Side-chain swaps in a nanobody against a DUF4326 protein

The target was a DUF4326 domain-containing protein from Micromonospora: MTATTTLPKRIQRRRVKGWRKPANTVIVDRTSHYGNPFKIADAIANGFADNEHDARKACLTAFDEWLDGEDDYSSVEPERRQRILDDLHLLAGKDLACPCAPGDPCHGDSLILRAAHLVVKAVTA

The starting nanobody, numbered sequentially rather than by an antibody scheme, was: EVQLVESGGGVVQPGGSLRLSCAASGFSVDIYPMYWYRQAAGIERELIASINFSGRTNYVDSVKGRFTISRDNSENTMYLQMNSLRAEDTGLYYCAKPRIPVIPGRPITEEYLYWGQGTLVTVSS

This is the structural model for those sequences.
Amino acid sequence: MTATTTLPKRIQRRRVKGWRKPANTVIVDRTSHYGNPFKIADAIANGFADNEHDARKACLTAFDEWLDGEDDYSSVEPERRQRILDDLHLLAGKDLACPCAPGDPCHGDSLILRAAHLVVKAVTA
Amino acid sequence: EVQLVESGGGVVQPGGSLRLSCAASGFSVDIYPMYWYRQAAGIERELIASINFSGRTNYVDSVKGRFTISRDNSENTMYLQMNSLRAEDTGLYYCAKPRIPVIPGRPITEEYLYWGQGTLVTVSS
């Protein structure tokens, strides 16, 4: 019988005086190598999205396709991609912090699921 | 294995109507911006209509009010309804999508698009 724990959660990193990273939490915004290289500003400048919410959806789609190794991404920060994949196991069981508001599309949600899948894969092997 | 297959072109009299289809495979039409371009003989290919992530549409002035871009997510197909056709609308019509949903640090150029084969529209009396 496998014990199912609750999935780690994404928490909002606040840019206010006095905010502190909670215990058992990893920062995954662009100050770390876990950051999404696909920028909201680029999505808007490309003309693909008209507003921040849709730009976040575009950046999340790009992040997932990039990590999956889609051919059209082969020249986009390949060293960062590999480093994220190599370090993904370090995110297992940890909450992930980024500036994204709760409910906004965010690459942190993708990282949580991908790290959790590593745990499931190892247990069922 | 992205594929875009245009259809619905043909010969029509001035003032007539046609509906072009762009059947897509290898991606979902509702998570990428998509475009219609046309190319008349001896002229550069021109963007004429777009639909973005949120379904917001944009048109060049020469077709605004006459052409309507839309998509049907259940059929994974984009459409171009062309009304009040004119002789200057004659040309090869292409659907296109960006190869990736966010292009880092670059302006959009035609080299970053996947293209269909085109469908010919001839407006003549």
């Amino acid at each position: 019988m496998t014990a199912t724990t609750t999935l780690p959660k994404r928490i909002q990193r606040r840019r206010v005086k006095g905010w502190r990273k909670p215990a058992n939490t990893v920062i995954v915004d662009r100050t770390s190598h876990y950051g999404n290289p696909f920028k909201i500003a680029d999505a808007i400048a490309n003309g693909f999205a008209d507003n921040e919410h849709d730009a976040r959806k575009a950046c999340l789609t790009a992040f997932d396709e990039w990590l999956d190794g889609e051919d059209d991404y082969s020249s986009v920060e390949p060293e960062r991609r590999q480093r994220i994949l190599d370090d993904l196991h370090l995110l297992a069981g940890k909450d992930l912090a980024c500036p994204c508001a709760p409910g906004d599309p965010c690459h942190g949600d993708s990282l949580i699921l991908r790290a959790a899948h590593l745990v499931v894969k190892a247990v069922t092997a | 294995e992205v594929q875009l297959v245009e259809s619905g072109g043909g010969v029509v009299q001035p003032g007539g109507s046609l509906r072009l289809s762009c059947a897509a495979s290898g991606f979902s039409v509702d998570i990428y911006p998509m475009y219609w371009y046309r190319q008349a003989a001896g002229i550069e290919r021109e963007l004429i209509a777009s639909i973005n992530f949120s379904g917001r549409t944009n048109y060049v002035d020469s077709v605004k009010g006459r052409f309507t871009i839309s998509r049907d997510n259940s059929e994974n197909t984009m459409y171009l309804q062309m009304n009040s056709l004119r002789a200057e609308d004659t040309g090869l019509y292409y659907c296109a999508k960006p190869r990736i949903p966010v292009i880092p640090g670059r302006p959009i150029t035609e080299e970053y698009l996947y293209w269909g084969q085109g469908t010919l529209v001839t407006v003549s009396s």

All structures and changes in binding described here were computed predictions, and none was measured in a laboratory.

The first candidate carried P104D in the binder's CDR3, a swap predicted to leave affinity for the target about the same. Pro104 had rested against the target's Phe38, whereas the aspartate gave up that contact and sat near the like-charged target residue Asp42. New contacts elsewhere, from binder Phe53 to target Lys57 and binder Tyr114 to target Asp72, may have offset the cost. The starting design remained the current lead.

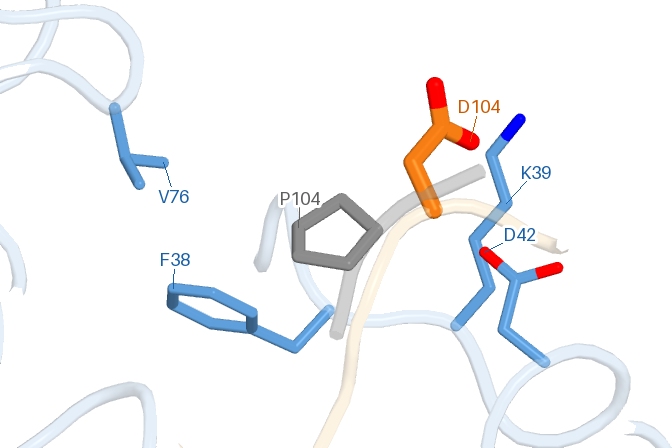
P104D with target Phe38, Lys39, Asp42 and Val76, showing the old side chain in gray, the new one in orange and target residues in blue. In every panel, a dashed line is a polar contact in that particular model; only those that persist from model to model count as bonds in the text.

With R99H, also in CDR3, predicted affinity held. Arg99 had formed a salt bridge with the target's Asp72. Histidine stayed against that aspartate without the charge pairing, and binder Tyr114 joined it there. The salt bridge therefore seemed dispensable in this setting, but the swap was not kept.

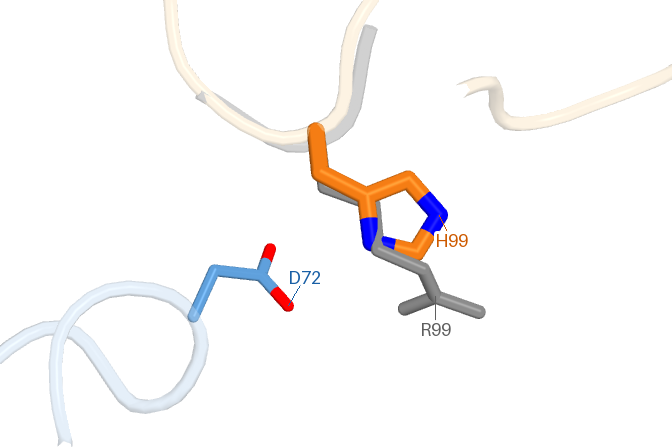
R99H beside target Asp72.

The expected effect of G105K in CDR3 was weaker binding. The backbone of Gly105 had made a hydrogen bond to the target's Asp42, while lysine lost that bond and only grazed target Asn46. A positive charge near an aspartate might look attractive, but the long side chain may have kept the loop from settling close. The current lead was unchanged.

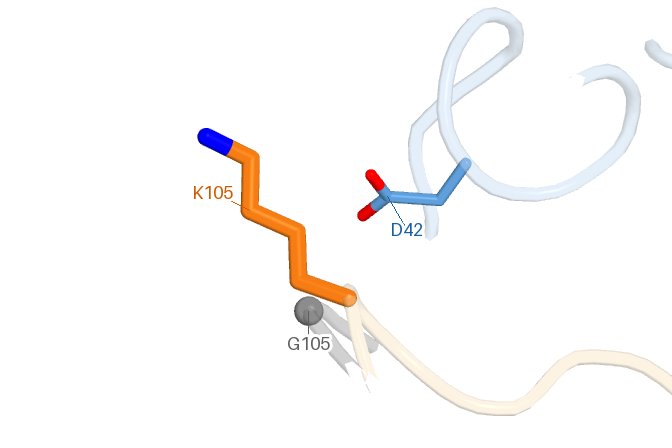
G105K beside target Asp42.

I100V, in CDR3, was predicted to improve binding. Ile100 had lain against the target's Asp72 and Tyr73, and valine kept both while adding Glu70. Elsewhere, binder Asn52 gained a hydrogen bond to target Asp54, and binder Phe53 and Pro101 reached target Lys57 and Ala58, respectively, although binder Arg99 lost its packing against Asp72. Trimming one carbon from a branched side chain may have let the binder seat more closely. This candidate became the current lead.

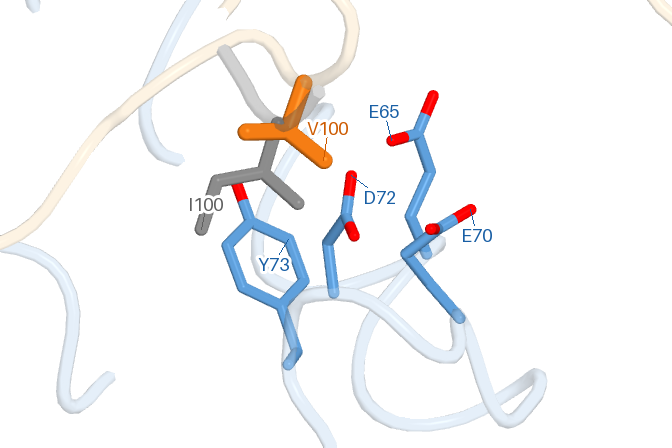
I100V with target Glu65, Glu70, Asp72 and Tyr73.

Within the binder, the G105E swap greatly decreased modelled affinity. In the current lead, Gly105 only brushed the target's Asp42, and glutamate made similarly faint contact with Asp42 and Asn46. Nearby contacts fell away, including a backbone hydrogen bond from binder Val102 to target Tyr73. With both charges now faring poorly here, bulk or lost backbone freedom seemed the likelier shared cause. Glycine stayed.

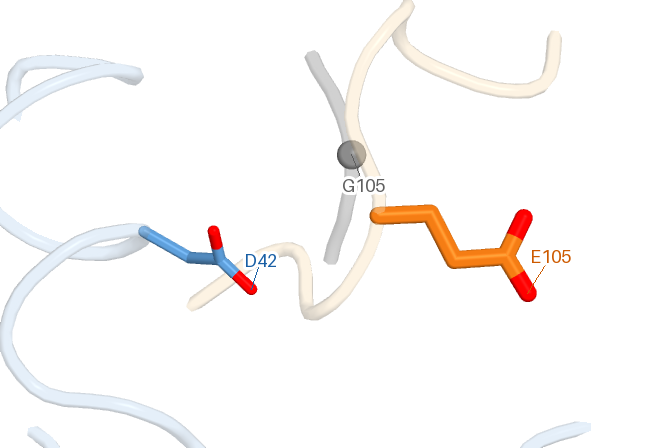
G105E beside target Asp42.

As a result of F53K in CDR2, predicted affinity fell sharply. Phe53 had spread across the target's Phe48, Ala49, Asp54, Lys57 and Ala58. The variant could not be placed reliably on the target, so its contacts were unknown. A plausible reading was that a charged side chain suited this partly nonpolar patch poorly, especially next to target Lys57. The swap was dropped.

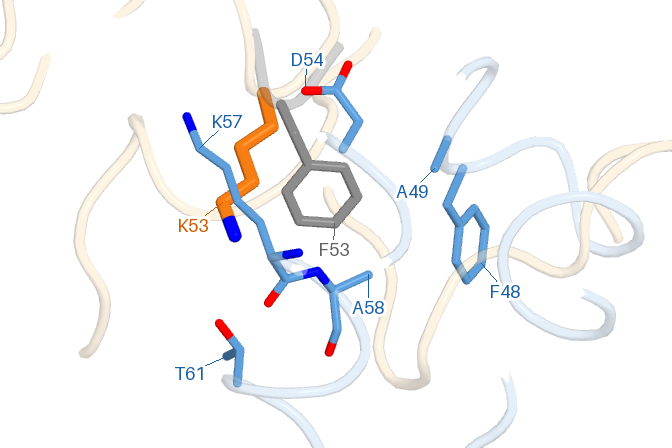
F53K laid onto the earlier design's pose, with target Phe48, Ala49, Asp54, Lys57 and Ala58.

The computed effect of I31T in CDR1 was binding that was neither stronger nor weaker. Ile31 had scarcely reached the target's Thr61, whereas threonine settled against it and added a backbone hydrogen bond. An extra hydrogen bond need not bring a net gain, since polar groups must shed water to form one. The current lead kept its isoleucine.

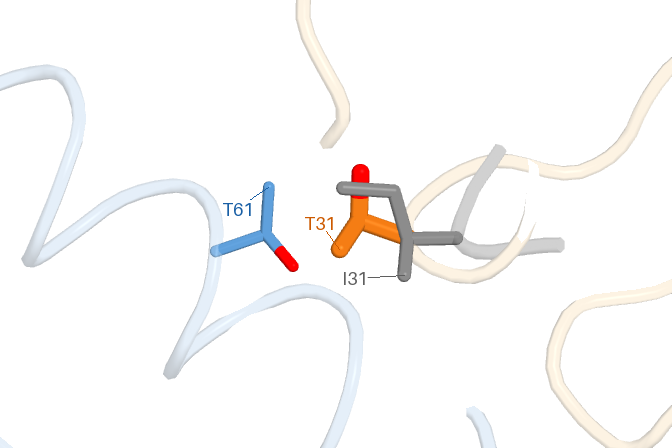
I31T beside target Thr61.

Y32V and Y35R, made together in CDR1, were predicted to impair binding severely. Tyr32 had hydrogen-bonded to the target's Glu65, and Tyr35 had lightly touched target Gly47 and Phe48. No trustworthy arrangement of the complex emerged. A valine side chain cannot replace a hydroxyl's hydrogen bond, and arginine introduced a charge, but the loss could not be assigned to either swap alone. Neither was carried forward.

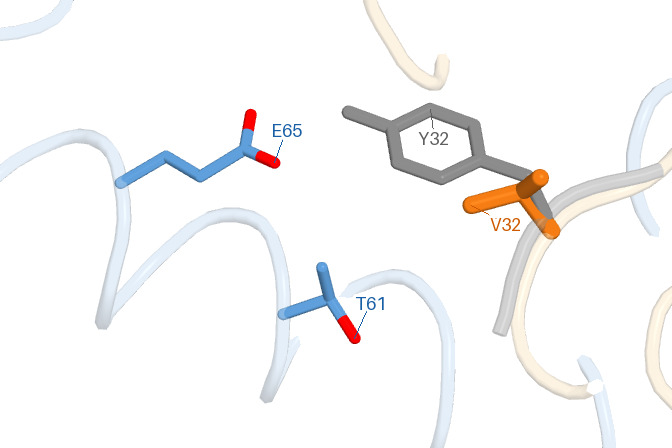
Y32V laid onto the earlier design's pose, with target Thr61 and Glu65.

Within CDR3, the G105V swap greatly lowered the binder's predicted affinity. Gly105 had only skimmed the target's Asp42, and the valine variant's position on the target was too uncertain for contacts to be read. Because valine is uncharged, the result supported the inference that this part of the loop had little tolerance for bulk. The current lead stood.

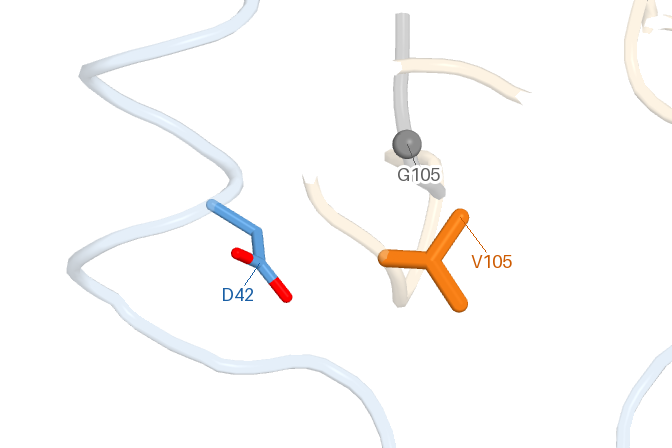
G105V beside target Asp42.

As a result of I31L in CDR1 and F53I in CDR2, modelled affinity increased. Leu31 leaned on the target's Lys57 in place of the faint contact with Thr61. Ile53 covered less of the target than phenylalanine had, but it stayed against Phe48 and formed a hydrogen bond with it, backbone to backbone. Neighbouring binder Asn52 traded its bond to target Asp54 for one to the backbone of target Gly47, and also met Phe48. A smaller nonpolar residue may have let the two backbones approach, though neither swap was tested alone. Both entered the current lead.

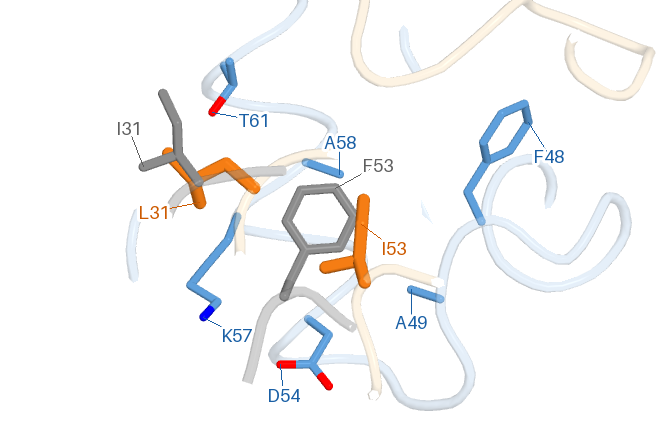
F53I and I31L with target Phe48, Ala49, Asp54, Lys57, Ala58 and Thr61.

The expected effect of G105S was essentially unchanged binding. In this lead, Gly105 again had a backbone hydrogen bond to the target's Asp42, and serine also bonded to that residue. Serine is smaller than lysine, glutamate or valine, so its tolerance fitted the idea of a size limit. It offered no clear advantage, and glycine was retained.

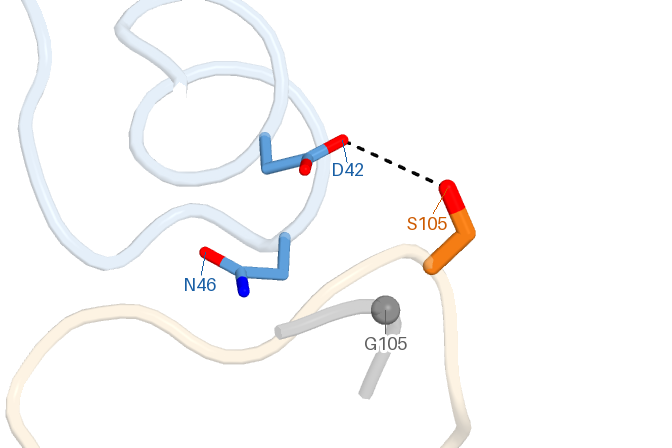
G105S with target Asp42 and Asn46.

R56K in CDR2 impaired binding, according to the prediction. Arginine and lysine both lay against the target's Asp50 and formed a salt bridge with it, so the direct contacts did not explain the difference. Nearby, binder Ile53 lost its packing with target Phe48, as did binder Ser54 with target Ala49. Arginine's broad, flat charged group may have held the loop in a better position, and it stayed in the current lead.

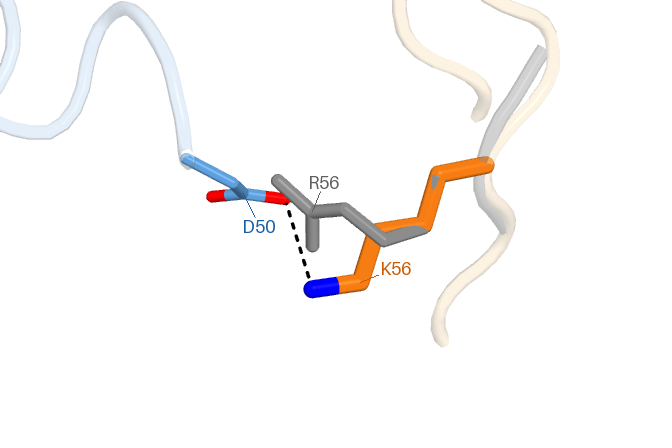
R56K beside target Asp50, with the old binder laid onto the new pose.

Within the binder's CDR3, the P101L swap increased computed affinity. Pro101 had sat against the target's Thr61 and Ala62. Leucine reached target Phe48 as well as the helical residues Ala58 and Thr61, and its backbone hydrogen-bonded to target Asn46 and Tyr73. Replacing proline frees a backbone NH and relaxes the chain, so both the backbone and the longer nonpolar side chain may have contributed. This candidate became the current lead.

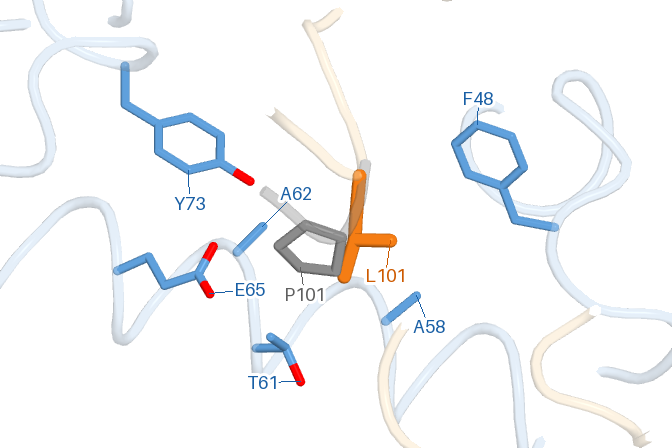
P101L with target Phe48, Ala58, Thr61, Ala62, Glu65 and Tyr73.

As a result of N52Q in CDR2, predicted affinity decreased. Asn52 had touched the target's Phe48 and hydrogen-bonded to Asp50 and the backbone of Gly47. Glutamine lay against target Asp50 and Asp54 with neither bond, and binder Ile53 lost both its backbone bond and its packing with Phe48. One extra methylene apparently pushed the same amide group out of register. The swap was set aside.

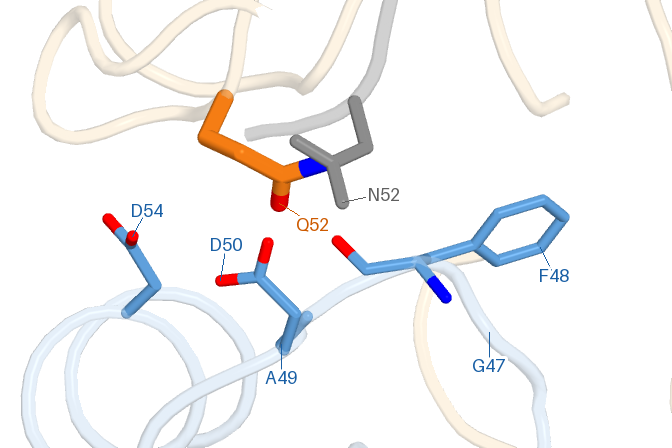
N52Q with target Gly47, Phe48, Ala49, Asp50 and Asp54.

The modelled effect of V102I in CDR3 was stronger binding. In the current lead, Val102 had contacted the target's Phe38 and Ala43, and isoleucine kept these while extending to Asp42 and Cys59. Fuller filling of this mostly nonpolar recess seemed to outweigh the loss of backbone hydrogen bonds from binder Gly105 to target Asp42 and binder Ile108 to target Asn46. The swap was kept.

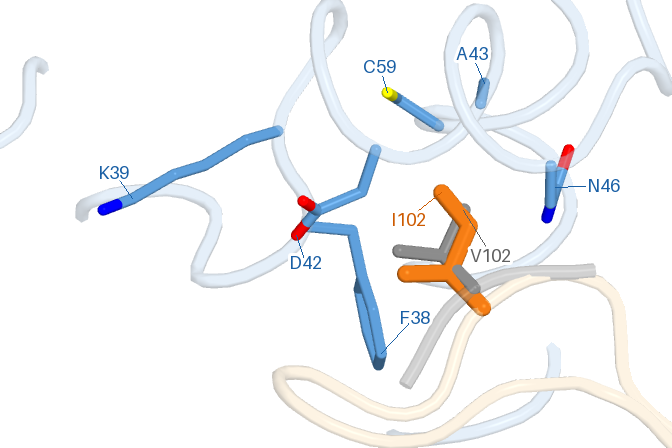
V102I with target Phe38, Lys39, Asp42, Ala43, Asn46 and Cys59.

The best candidate overall combined I31L, F53I, I100V, P101L and V102I. It had a confidently modelled interface and ranked far above the start in predicted binding. Its sequence was: EVQLVESGGGVVQPGGSLRLSCAASGFSVDLYPMYWYRQAAGIERELIASINISGRTNYVDSVKGRFTISRDNSENTMYLQMNSLRAEDTGLYYCAKPRVLIIPGRPITEEYLYWGQGTLVTVSS

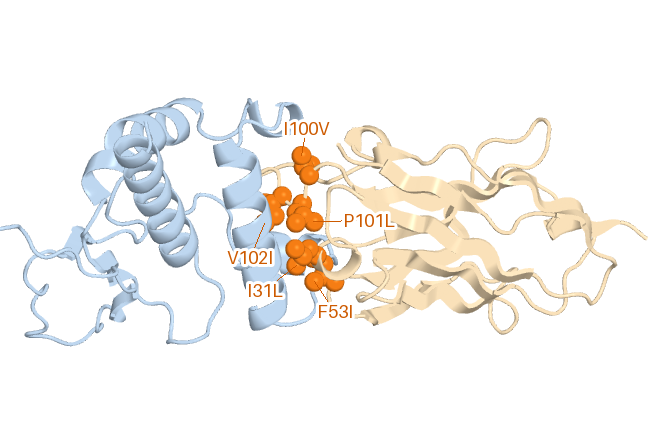
The whole final complex, with the target in pale blue, the binder in pale orange and side chains that differ from the start as orange spheres.

Overall, the predictions favored a binder that surrounded the target's Phe48, here with Pro33, Asn52, Ile53, Pro98, Leu101 and Ile108. In CDR3 they favored aliphatic side chains of closely matched size: valine at 100 against target Asp72 and Tyr73, leucine at 101 between target Phe48 and the helix bearing Ala58 and Thr61, and isoleucine at 102 against target Phe38, Ala43 and Cys59. Leucine at 31 and isoleucine at 53 were favored as a pair.

Around this core, the preferred polar residues were a short amide at binder position 52, bonding to target Gly47 and Asp50, and arginine at 56, paired with Asp50. Binder Tyr32 kept its bond to target Glu65, though its own contribution was never isolated, and positions 99 and 104 each tolerated the one alternative tried. The predictions disfavored lysine at 53 or 56, glutamine at 52, the combination of Y32V and Y35R, and every residue tried at 105 that was larger than serine.